# Nanobody changes against a STAS-like protein

The target is a STAS-like domain-containing protein from Gammaproteobacteria.

Target sequence: MDNCLISLPNEFQTLATRKTGNSARQKLLEHLSHSNKVTLDFGDSTISPSFADELIGILAKDMGFDNFKQQVRMINVSASSQAIIKHVLTQRLYSHVA

Starting nanobody (both chains are numbered sequentially): QVQLQESGGGLVQAGGSLRLSCTTSGLTSGIRVLSWFRQAPGEEREFVGAIYWSDGSTDYADSVKGRFTISRDNAKNTFYLQMNSLKTEDTAVYYCAALGNVNNRPNRVKFYWGQGTQVTVSS

Co-folded model of the target and the binder:
Amino acid sequence: MDNCLISLPNEFQTLATRKTGNSARQKLLEHLSHSNKVTLDFGDSTISPSFADELIGILAKDMGFDNFKQQVRMINVSASSQAIIKHVLTQRLYSHVA
Amino acid sequence: QVQLQESGGGLVQAGGSLRLSCTTSGLTSGIRVLSWFRQAPGEEREFVGAIYWSDGSTDYADSVKGRFTISRDNAKNTFYLQMNSLKTEDTAVYYCAALGNVNNRPNRVKFYWGQGTQVTVSS
């Protein structure tokens, strides 16, 4: 499999907690055992900073940002969710410099 | 060839302790996350905990927090899951898994799985 899709609002009860963010991240990692890329479909849903950090921030830090950009695609991301994701990525990528 | 091998599973009485080991090969410079999962019969595989290479931090599922501890021995490429105060609901096949670089593919990481080791907690 070269790519795999996770529909976040269809597969998880909430996009608002660290617990659910961790569950989503573990599912994404499991797909990386079979696929080179994973697509996350946000379905224009509202997400919390806690969820975004657990799913995206931690993942990007652990994969390395270049690998994250290459292997994780995000679609149907509302403008408000894009801002939250940018914030959590910035925090994780610059946490050691600041 | 990336390989992960669990050992140390077995039968233990409730309240007892057990230490699992995960020996890695083929990932000598590329492990980013080492995780433990478990799967009971008829259930989906669930996250138990992880140790993160970048800062050495750990994370645990609520059901095991305070009872299980993940540690590593970098000199031997071995990771441990120390399981204390075991309960019958901890009975499962335990898997180690790792996020690491694909040595023959530039700028890629993959999630690798071990074979699993059975842990049985009797009352």
């Amino acid at each position: 499999m070269d790519n795999c899709l996770i529909s976040l609002p269809n597969e998880f009860q909430t996009l608002a907690t660290r617990k659910t963010g961790n569950s989503a991240r573990q599912k994404l990692l499991e797909h990386l055992s079979h696929s080179n890329k994973v697509t996350l479909d946000f379905g224009d849903s509202t997400i919390s900073p806690s969820f975004a950090d657990e799913l995206i921030g931690i993942l990007a830090k652990d994969m390395g940002f270049d690998n994250f950009k290459q292997q994780v695609r995000m679609i149907n991301v509302s403008a408000s969710s894009q801002a939250i994701i940018k914030h959590v990525l910035t925090q994780r990528l610059y946490s050691h410099v600041a | 060839q990336v390989q992960l091998q669990e050992s140390g599973g077995g039968l233990v009485q409730a309240g007892g302790s057990l230490r699992l080991s995960c020996t890695t090969s083929g990932l000598t410079s590329g492990i980013r996350v080492l995780s433990w999962f478990r799967q009971a019969p008829g259930e989906e595989r669930e996250f138990v905990g992880a140790i993160y290479w970048s800062d050495g931090s750990t994370d645990y599922a609520d059901s095991v927090k305070g009872r299980f501890t993940i540690s590593r021995d970098n000199a031997k490429n071995t990771f441990y899951l120390q399981m204390n105060s075991l309960k019958t609901e901890d009975t499962a096949v335990y898997y180690c898994a790792a996020l690491g670089n694909v040595n023959n593919r530039p700028n890629r990481v993959k999630f690798y799985w071990g074979q699993g080791t059975q842990v049985t907690v009797s009352s």

Every structure and binding outcome here is a prediction from modeled complexes, not a measurement.

## CDR3 and its neighboring loops

Will the target be bound less tightly after R32L+R108S?

Prediction: Yes, less tightly. The binder's Arg32, in CDR1, hydrogen-bonds to the backbone of target Asp62 and Met63, while its Arg108, in CDR3, hydrogen-bonds to target Asn36. Leucine's side chain cannot form such bonds and serine is much shorter, but the mutant's pose is too uncertain to assign blame.

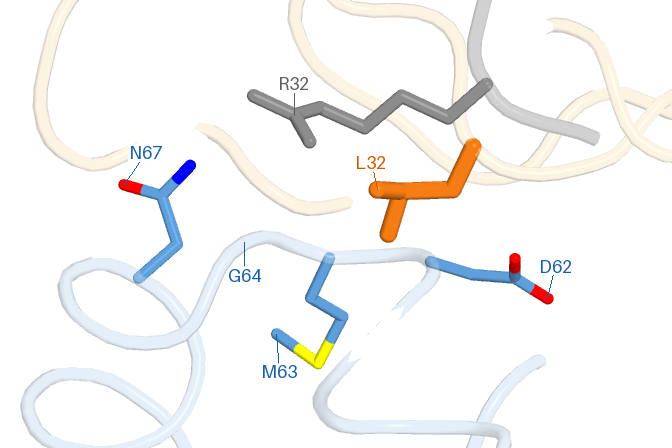
R32L, overlaid on the earlier pose near target Asp62 and Met63, with the old side chain gray, the new one orange and target residues blue. Dashes in these pictures mark polar contacts in a single prediction; a bond that most other predictions lack is treated as absent in the text.

Is the P106Q mutant an improvement on the running best?

Prediction: No, roughly equal. The binder's Pro106, in CDR3, has no lasting contact to lose, and the glutamine mutant cannot be placed reliably. The starting design remains the running best.

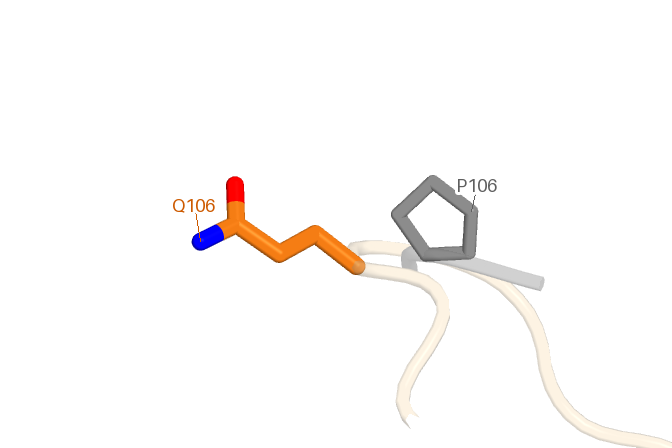
P106Q, with no target residue near enough to draw.

Does L99Q+F111S strengthen, weaken or preserve binding?

Prediction: It weakens binding. In CDR3, the binder's Leu99 rests against target Leu29, Asp62 and Met63, and its Phe111 against target Leu29, Leu32 and Ser33. The new pose is unresolved, but polar replacements probably cover this largely hydrophobic surface poorly.

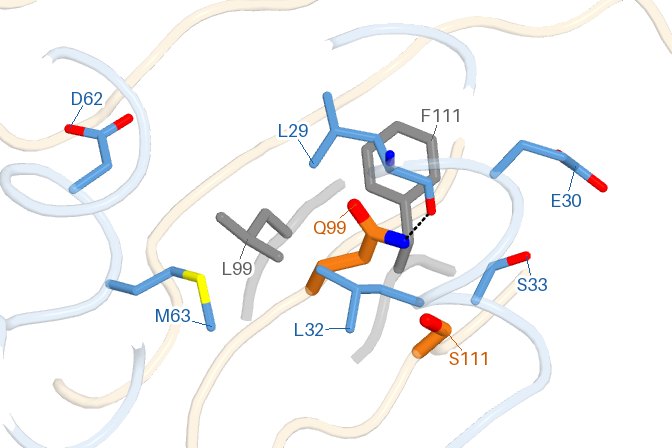
L99Q+F111S beside target Leu29, Leu32, Ser33, Asp62 and Met63.

Does binding survive D59P+R108K intact?

Prediction: No, it weakens. The binder's Asp59, in CDR2, hydrogen-bonds to target Asn22. Proline removes that option and restricts the backbone, while lysine keeps Arg108's charge with different hydrogen-bonding geometry. With no dependable pose, either could be responsible.

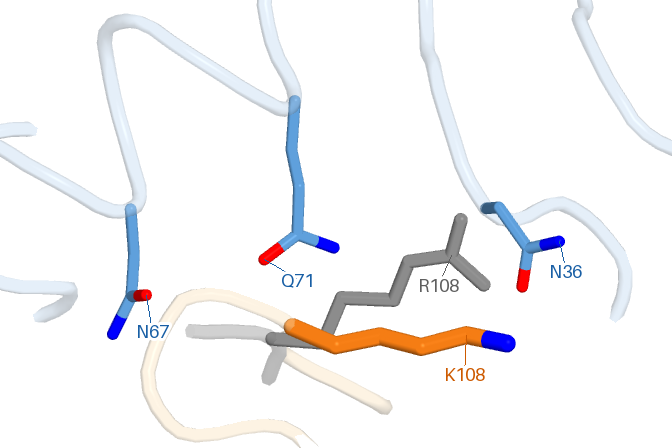
R108K, overlaid on the earlier pose near target Asn36, Asn67 and Gln71.

## CDR2 and the surrounding surface

Is the W53M mutant going to bind the target worse?

Prediction: No, better. Neither tryptophan nor methionine at this CDR2 position touches the target consistently, so contacts do not explain the gain. W53M is carried forward in the new running best.

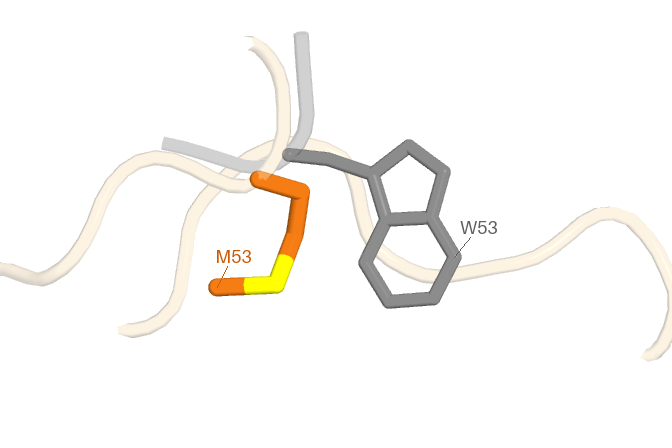
W53M, with no target residue within drawing range.

Will the target be held less tightly after S35R+L99W?

Prediction: Yes, much less tightly. The binder's Ser35, in CDR1, only grazes target Gln26, and its Leu99 lies against target Leu29. Both replacements are far bulkier and may crowd the interface, though the modeling settles on no clear arrangement.

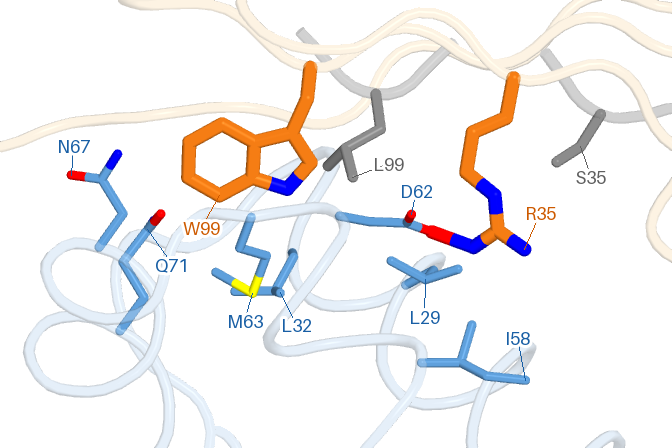
S35R+L99W near target Leu29, Ile58, Asp62 and Met63.

Would R32N+Y52R improve on the running best?

Prediction: Yes, by a wide margin. The binder's Asn32 keeps the hydrogen bond to target Asp62's backbone but gives up the contacts with target Met63. In CDR2, Tyr52 hydrogen-bonded to target Arg25 and lay against Asp62. Arg52 still lies against Asp62 and adds a salt bridge to it, plausibly outweighing the like charge of nearby Arg25. The changes share the credit, and both enter the running best.

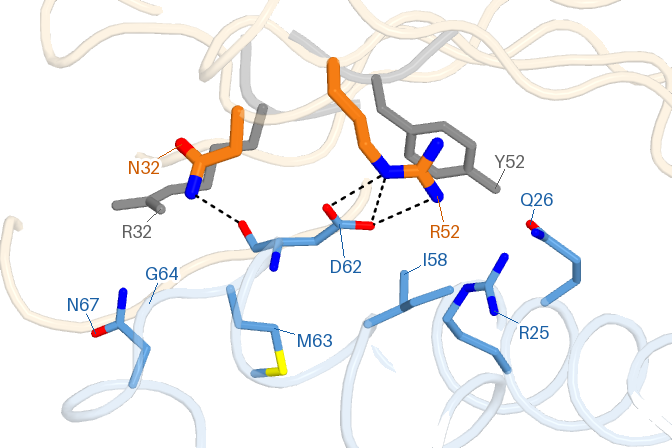
R32N+Y52R beside target Arg25, Asp62 and Met63.

What is the best estimate for R52Y+N107R: stronger, weaker or preserved binding?

Prediction: Much weaker. Restoring the binder's tyrosine removes the charge that pairs with target Asp62, which fits the idea that this salt bridge matters. However, arginine also replaces CDR3's Asn107, which skims target Asn67 and Gln70, and no trustworthy pose separates the effects.

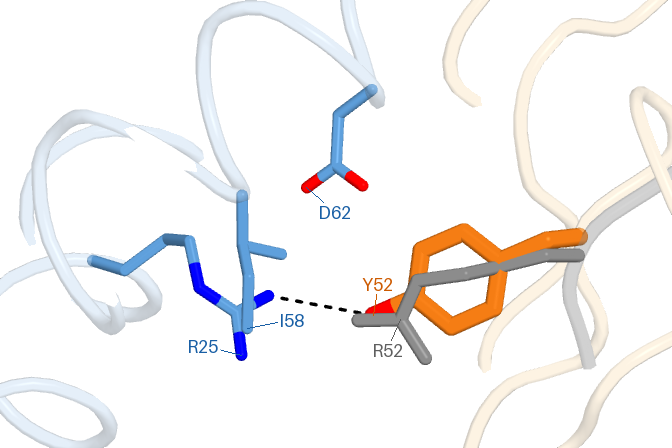
R52Y near target Arg25, Ile58 and Asp62.

## Contacts with the target's helices

Does binding come through V33T+F111L intact?

Prediction: No, it weakens sharply. The binder's Val33, in CDR1, sits against target Asp62, which threonine hardly reaches. Leu111 still meets target Leu29 and forms a backbone hydrogen bond with Ser33, but loses phenylalanine's packing on Leu32 and Ser33 and its backbone bond to Leu32. The binder's Asp59 also lets go of target Asn22 and Arg25, and framework Trp113 leaves target Glu30, suggesting a wider loosening.

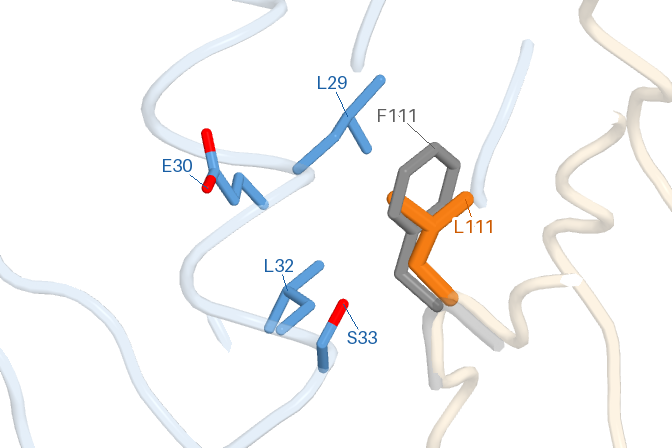
F111L beside target Leu29, Glu30, Leu32 and Ser33.

Is R52N+K110N going to bind worse?

Prediction: Yes, far worse. The binder's Lys110, in CDR3, only brushes target Leu32 and Ser33, whereas its Arg52 pairs with target Asp62. Losing that salt bridge to a short, neutral asparagine is the likelier cause, although the mutant's placement is uncertain.

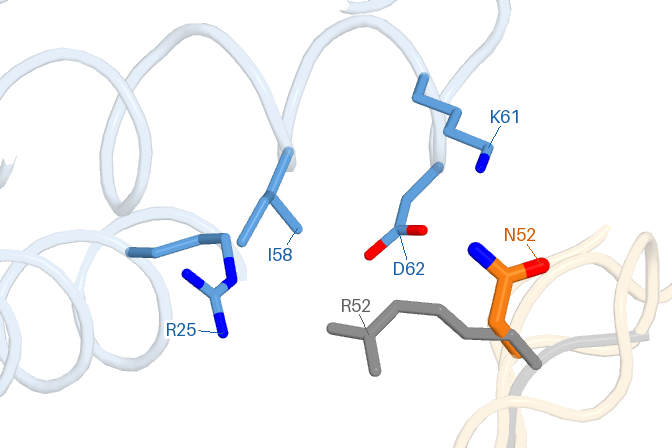
R52N, overlaid on the earlier pose near target Arg25, Lys61 and Asp62.

Will the target be bound less tightly after V109N+F111L?

Prediction: Yes, much less tightly. The binder's Val109, in CDR3, nestles against target Met63 and Asn67, with a backbone hydrogen bond to Gln71. Making it polar while shrinking Phe111 probably erodes two hydrophobic contacts at once, but no firm pose confirms this.

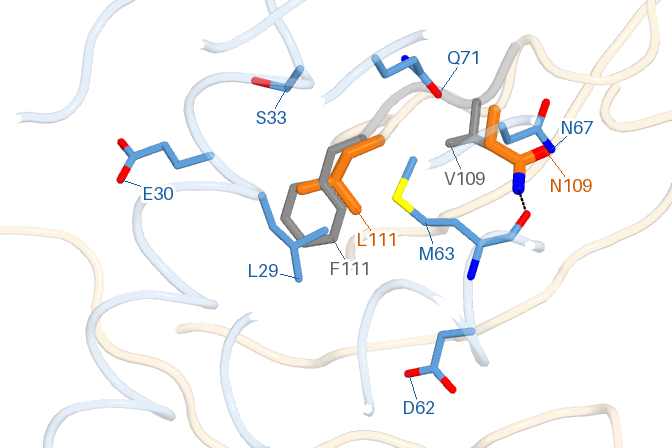
V109N+F111L near target Leu29, Ser33, Met63, Asn67 and Gln71.

Is the S54D+F111I mutant a step up from the running best?

Prediction: No, a large step backward. Aspartate puts a negative charge in the binder's CDR2, where Ser54 lightly touches target Lys61, but no reliable pose shows a pairing. Isoleucine is hydrophobic yet branched, and may not reproduce Phe111's broad fit against target Leu29, Leu32 and Ser33.

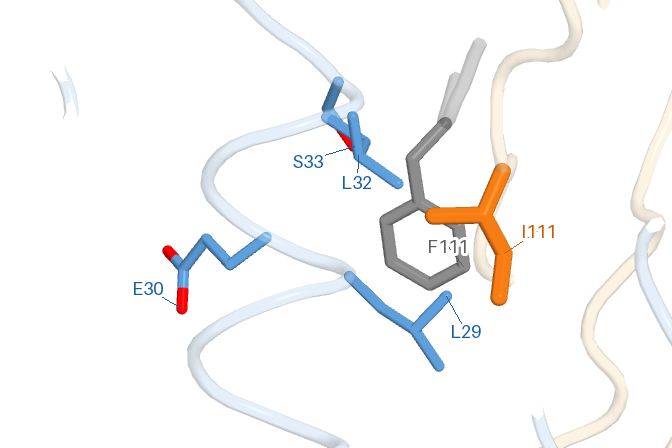
F111I beside target Leu29, Leu32 and Ser33.

Does L99E+N107Y strengthen, weaken or preserve binding?

Prediction: It weakens binding greatly. The binder's Leu99 sits against target Leu29, Met63 and Asp62, so glutamate would bring a charge onto hydrophobic side chains and beside another acid. That is a plausible cause, but the pose is unclear, and tyrosine at the peripheral position 107 may contribute.

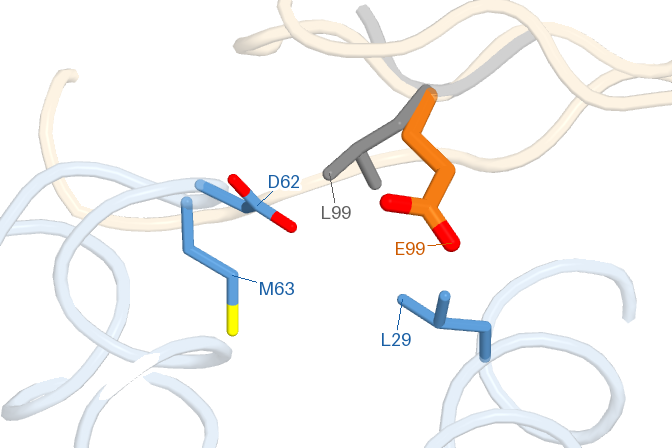
L99E, overlaid on the earlier pose near target Leu29, Asp62 and Met63.

## The rim of the interface and the CDR3 loop

Does binding survive D55E+R108S intact?

Prediction: No, it weakens. The binder's Asp55, in CDR2, forms a salt bridge with target Lys61, but the longer glutamate scarcely touches it, so charge alone seems insufficient. Ser108 gives up arginine's contact with target Asn36, and its backbone bond moves from target Asn67 to Gln71. The binder's Asn107 gains contacts with target Asn67 and Gln70, but its Asp59 loses target Asn22 and Arg25, and Phe111 slips off target Ser33.

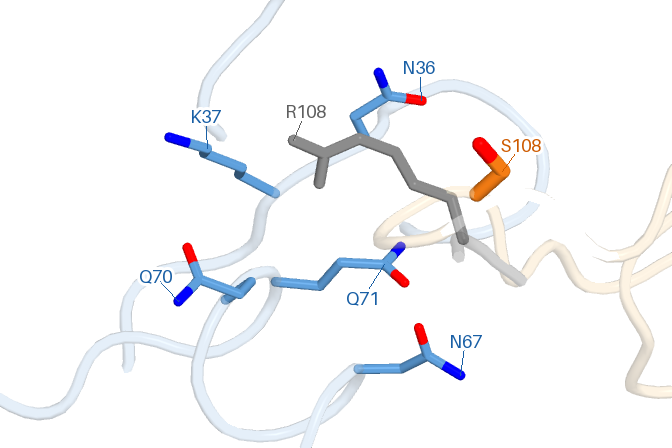
R108S near target Asn36, Asn67, Gln70 and Gln71.

Is the N107Q+F111N mutant going to bind the target worse?

Prediction: Yes, far worse. The binder's Gln107 stays as marginal as asparagine was. Its small, polar Asn111 merely grazes target Leu29 and Ser33, losing the ring's packing and the backbone bond to Leu32, which is probably the main cost. Framework Phe47 also parts from target Gln26, and the binder's Asp59 from target Asn22 and Arg25.

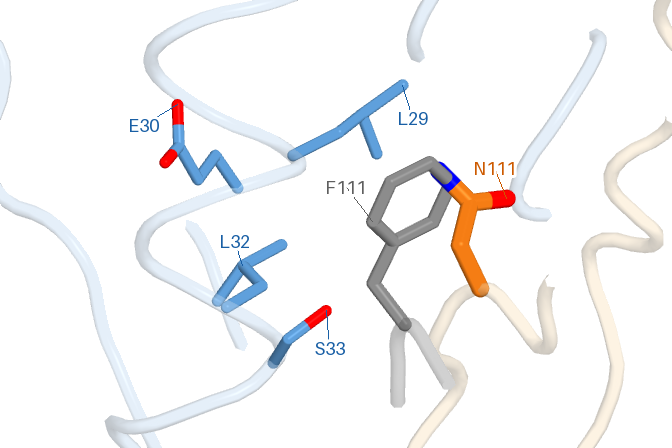
F111N beside target Leu29, Leu32 and Ser33.

Will the target be held less tightly after D59F+R108Y?

Prediction: Yes, far less tightly. In the running best, the binder's Asp59 hydrogen-bonds to target Asn22 and forms a salt bridge with Arg25, despite the like charge of nearby Glu54. Phenylalanine can make neither bond, and tyrosine puts a rigid ring where Arg108 meets target Asn36. No convincing pose emerges to show which matters more.

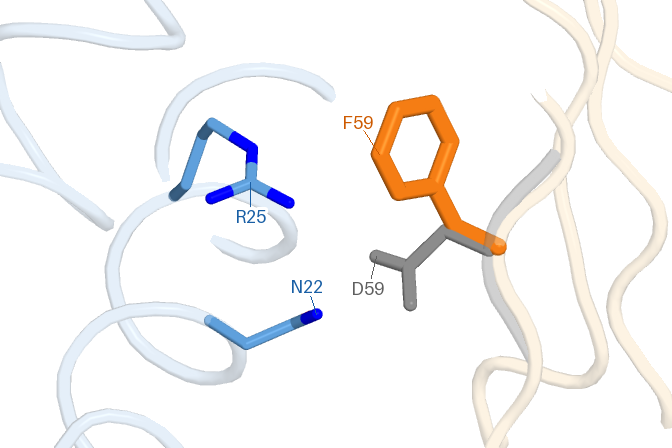
D59F, overlaid on the earlier pose near target Asn22 and Arg25.

Is G100A+P106Q an improvement on the running best?

Prediction: Yes, an improvement. In the binder's CDR3, position 100 makes no steady contact before or after, and Gln106 just brushes target Gln70, while Lys110 now settles against target Ser33. These contacts explain little, so a change in loop shape may be involved. P106Q alone made little difference in the starting design, but G100A is never tested alone. Both are carried forward.

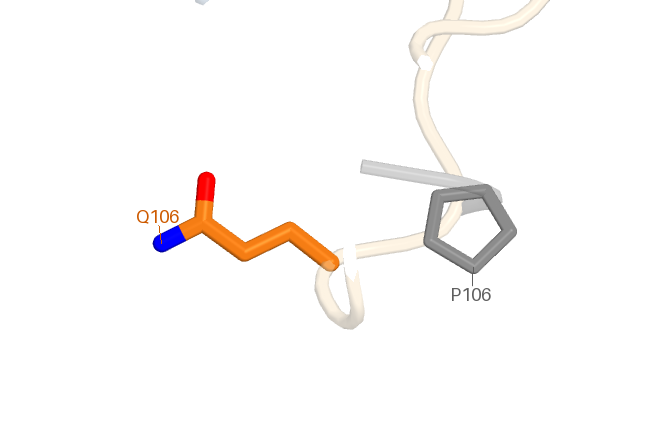
P106Q, with the old binder overlaid on the new pose and no target residue near enough to draw.

By the best estimate, does R108L strengthen, weaken or preserve binding?

Prediction: It roughly preserves it. The binder's Arg108 hydrogen-bonds to target Asn36 and lies against Gln71, whereas leucine rests against both. The binder's Lys110 trades its packing on target Ser33 for a hydrogen bond to Asn36, perhaps compensating. The running best keeps arginine.

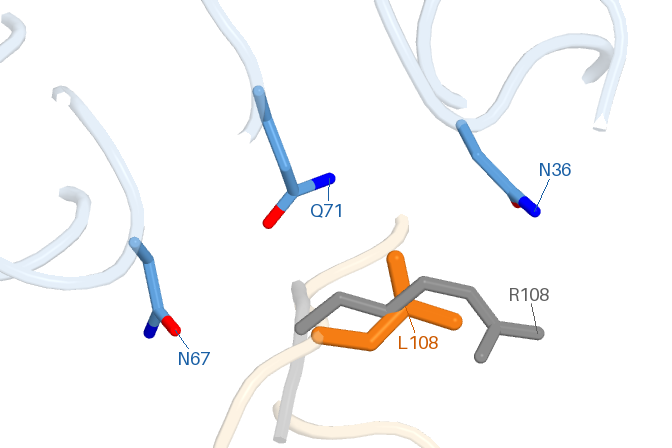
R108L beside target Asn36, Asn67 and Gln71.

Does binding survive F111W intact?

Prediction: No, it weakens greatly. This single change isolates the binder's Phe111, which fits against target Leu29, Leu32 and Ser33 and bonds backbone to backbone with Leu32. Tryptophan yields no settled pose, and its larger ring system may simply not fit.

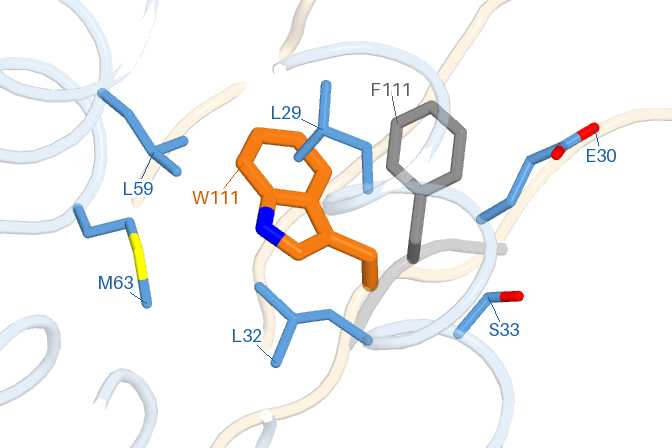
F111W near target Leu29, Leu32, Ser33 and Met63.

## What this target wants from a binder

The overall best design carries R32N+Y52R+W53M+G100A+P106Q. Its modeled interface is confident, and it is predicted to bind far better than the start.

Final sequence: QVQLQESGGGLVQAGGSLRLSCTTSGLTSGINVLSWFRQAPGEEREFVGAIRMSDGSTDYADSVKGRFTISRDNAKNTFYLQMNSLKTEDTAVYYCAALANVNNRQNRVKFYWGQGTQVTVSS

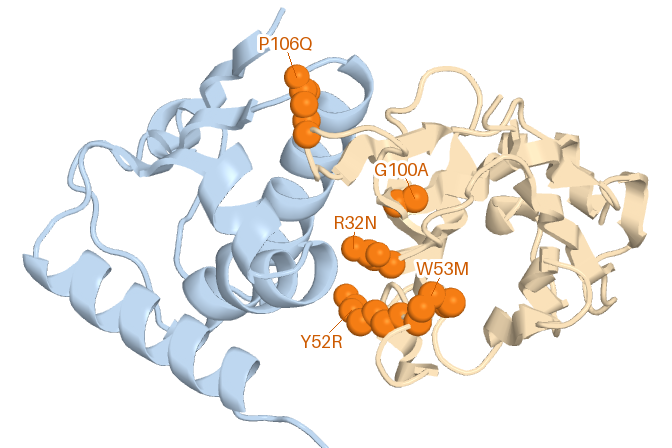
The final complex, with the target pale blue, the binder pale orange and side chains that differ from the start as orange spheres.

The predictions favor a snug hydrophobic center, with the binder's Leu99, Val109 and Phe111 covering target Leu29, Leu32 and Met63. Position 111 appears to need phenylalanine's size and shape: tryptophan alone is costly, and every mutant with a smaller residue there, always alongside another change, also fares worse. Framework Phe37 and Phe47 rest on target Gln26, and Trp113 on target Glu30.

Around target Asp62, the predictions favor the binder's Arg52 for a salt bridge, Asn32 for a hydrogen bond to the target backbone and Val33 for packing. Position 108 accepts arginine or leucine, and Met53 and the Ala100 and Gln106 pair help with little direct contact.

They argue against polar or oversized side chains in the hydrophobic center and, on evidence from paired changes only, against removing the positive charge at binder position 52 or replacing its Asp55 or Asp59.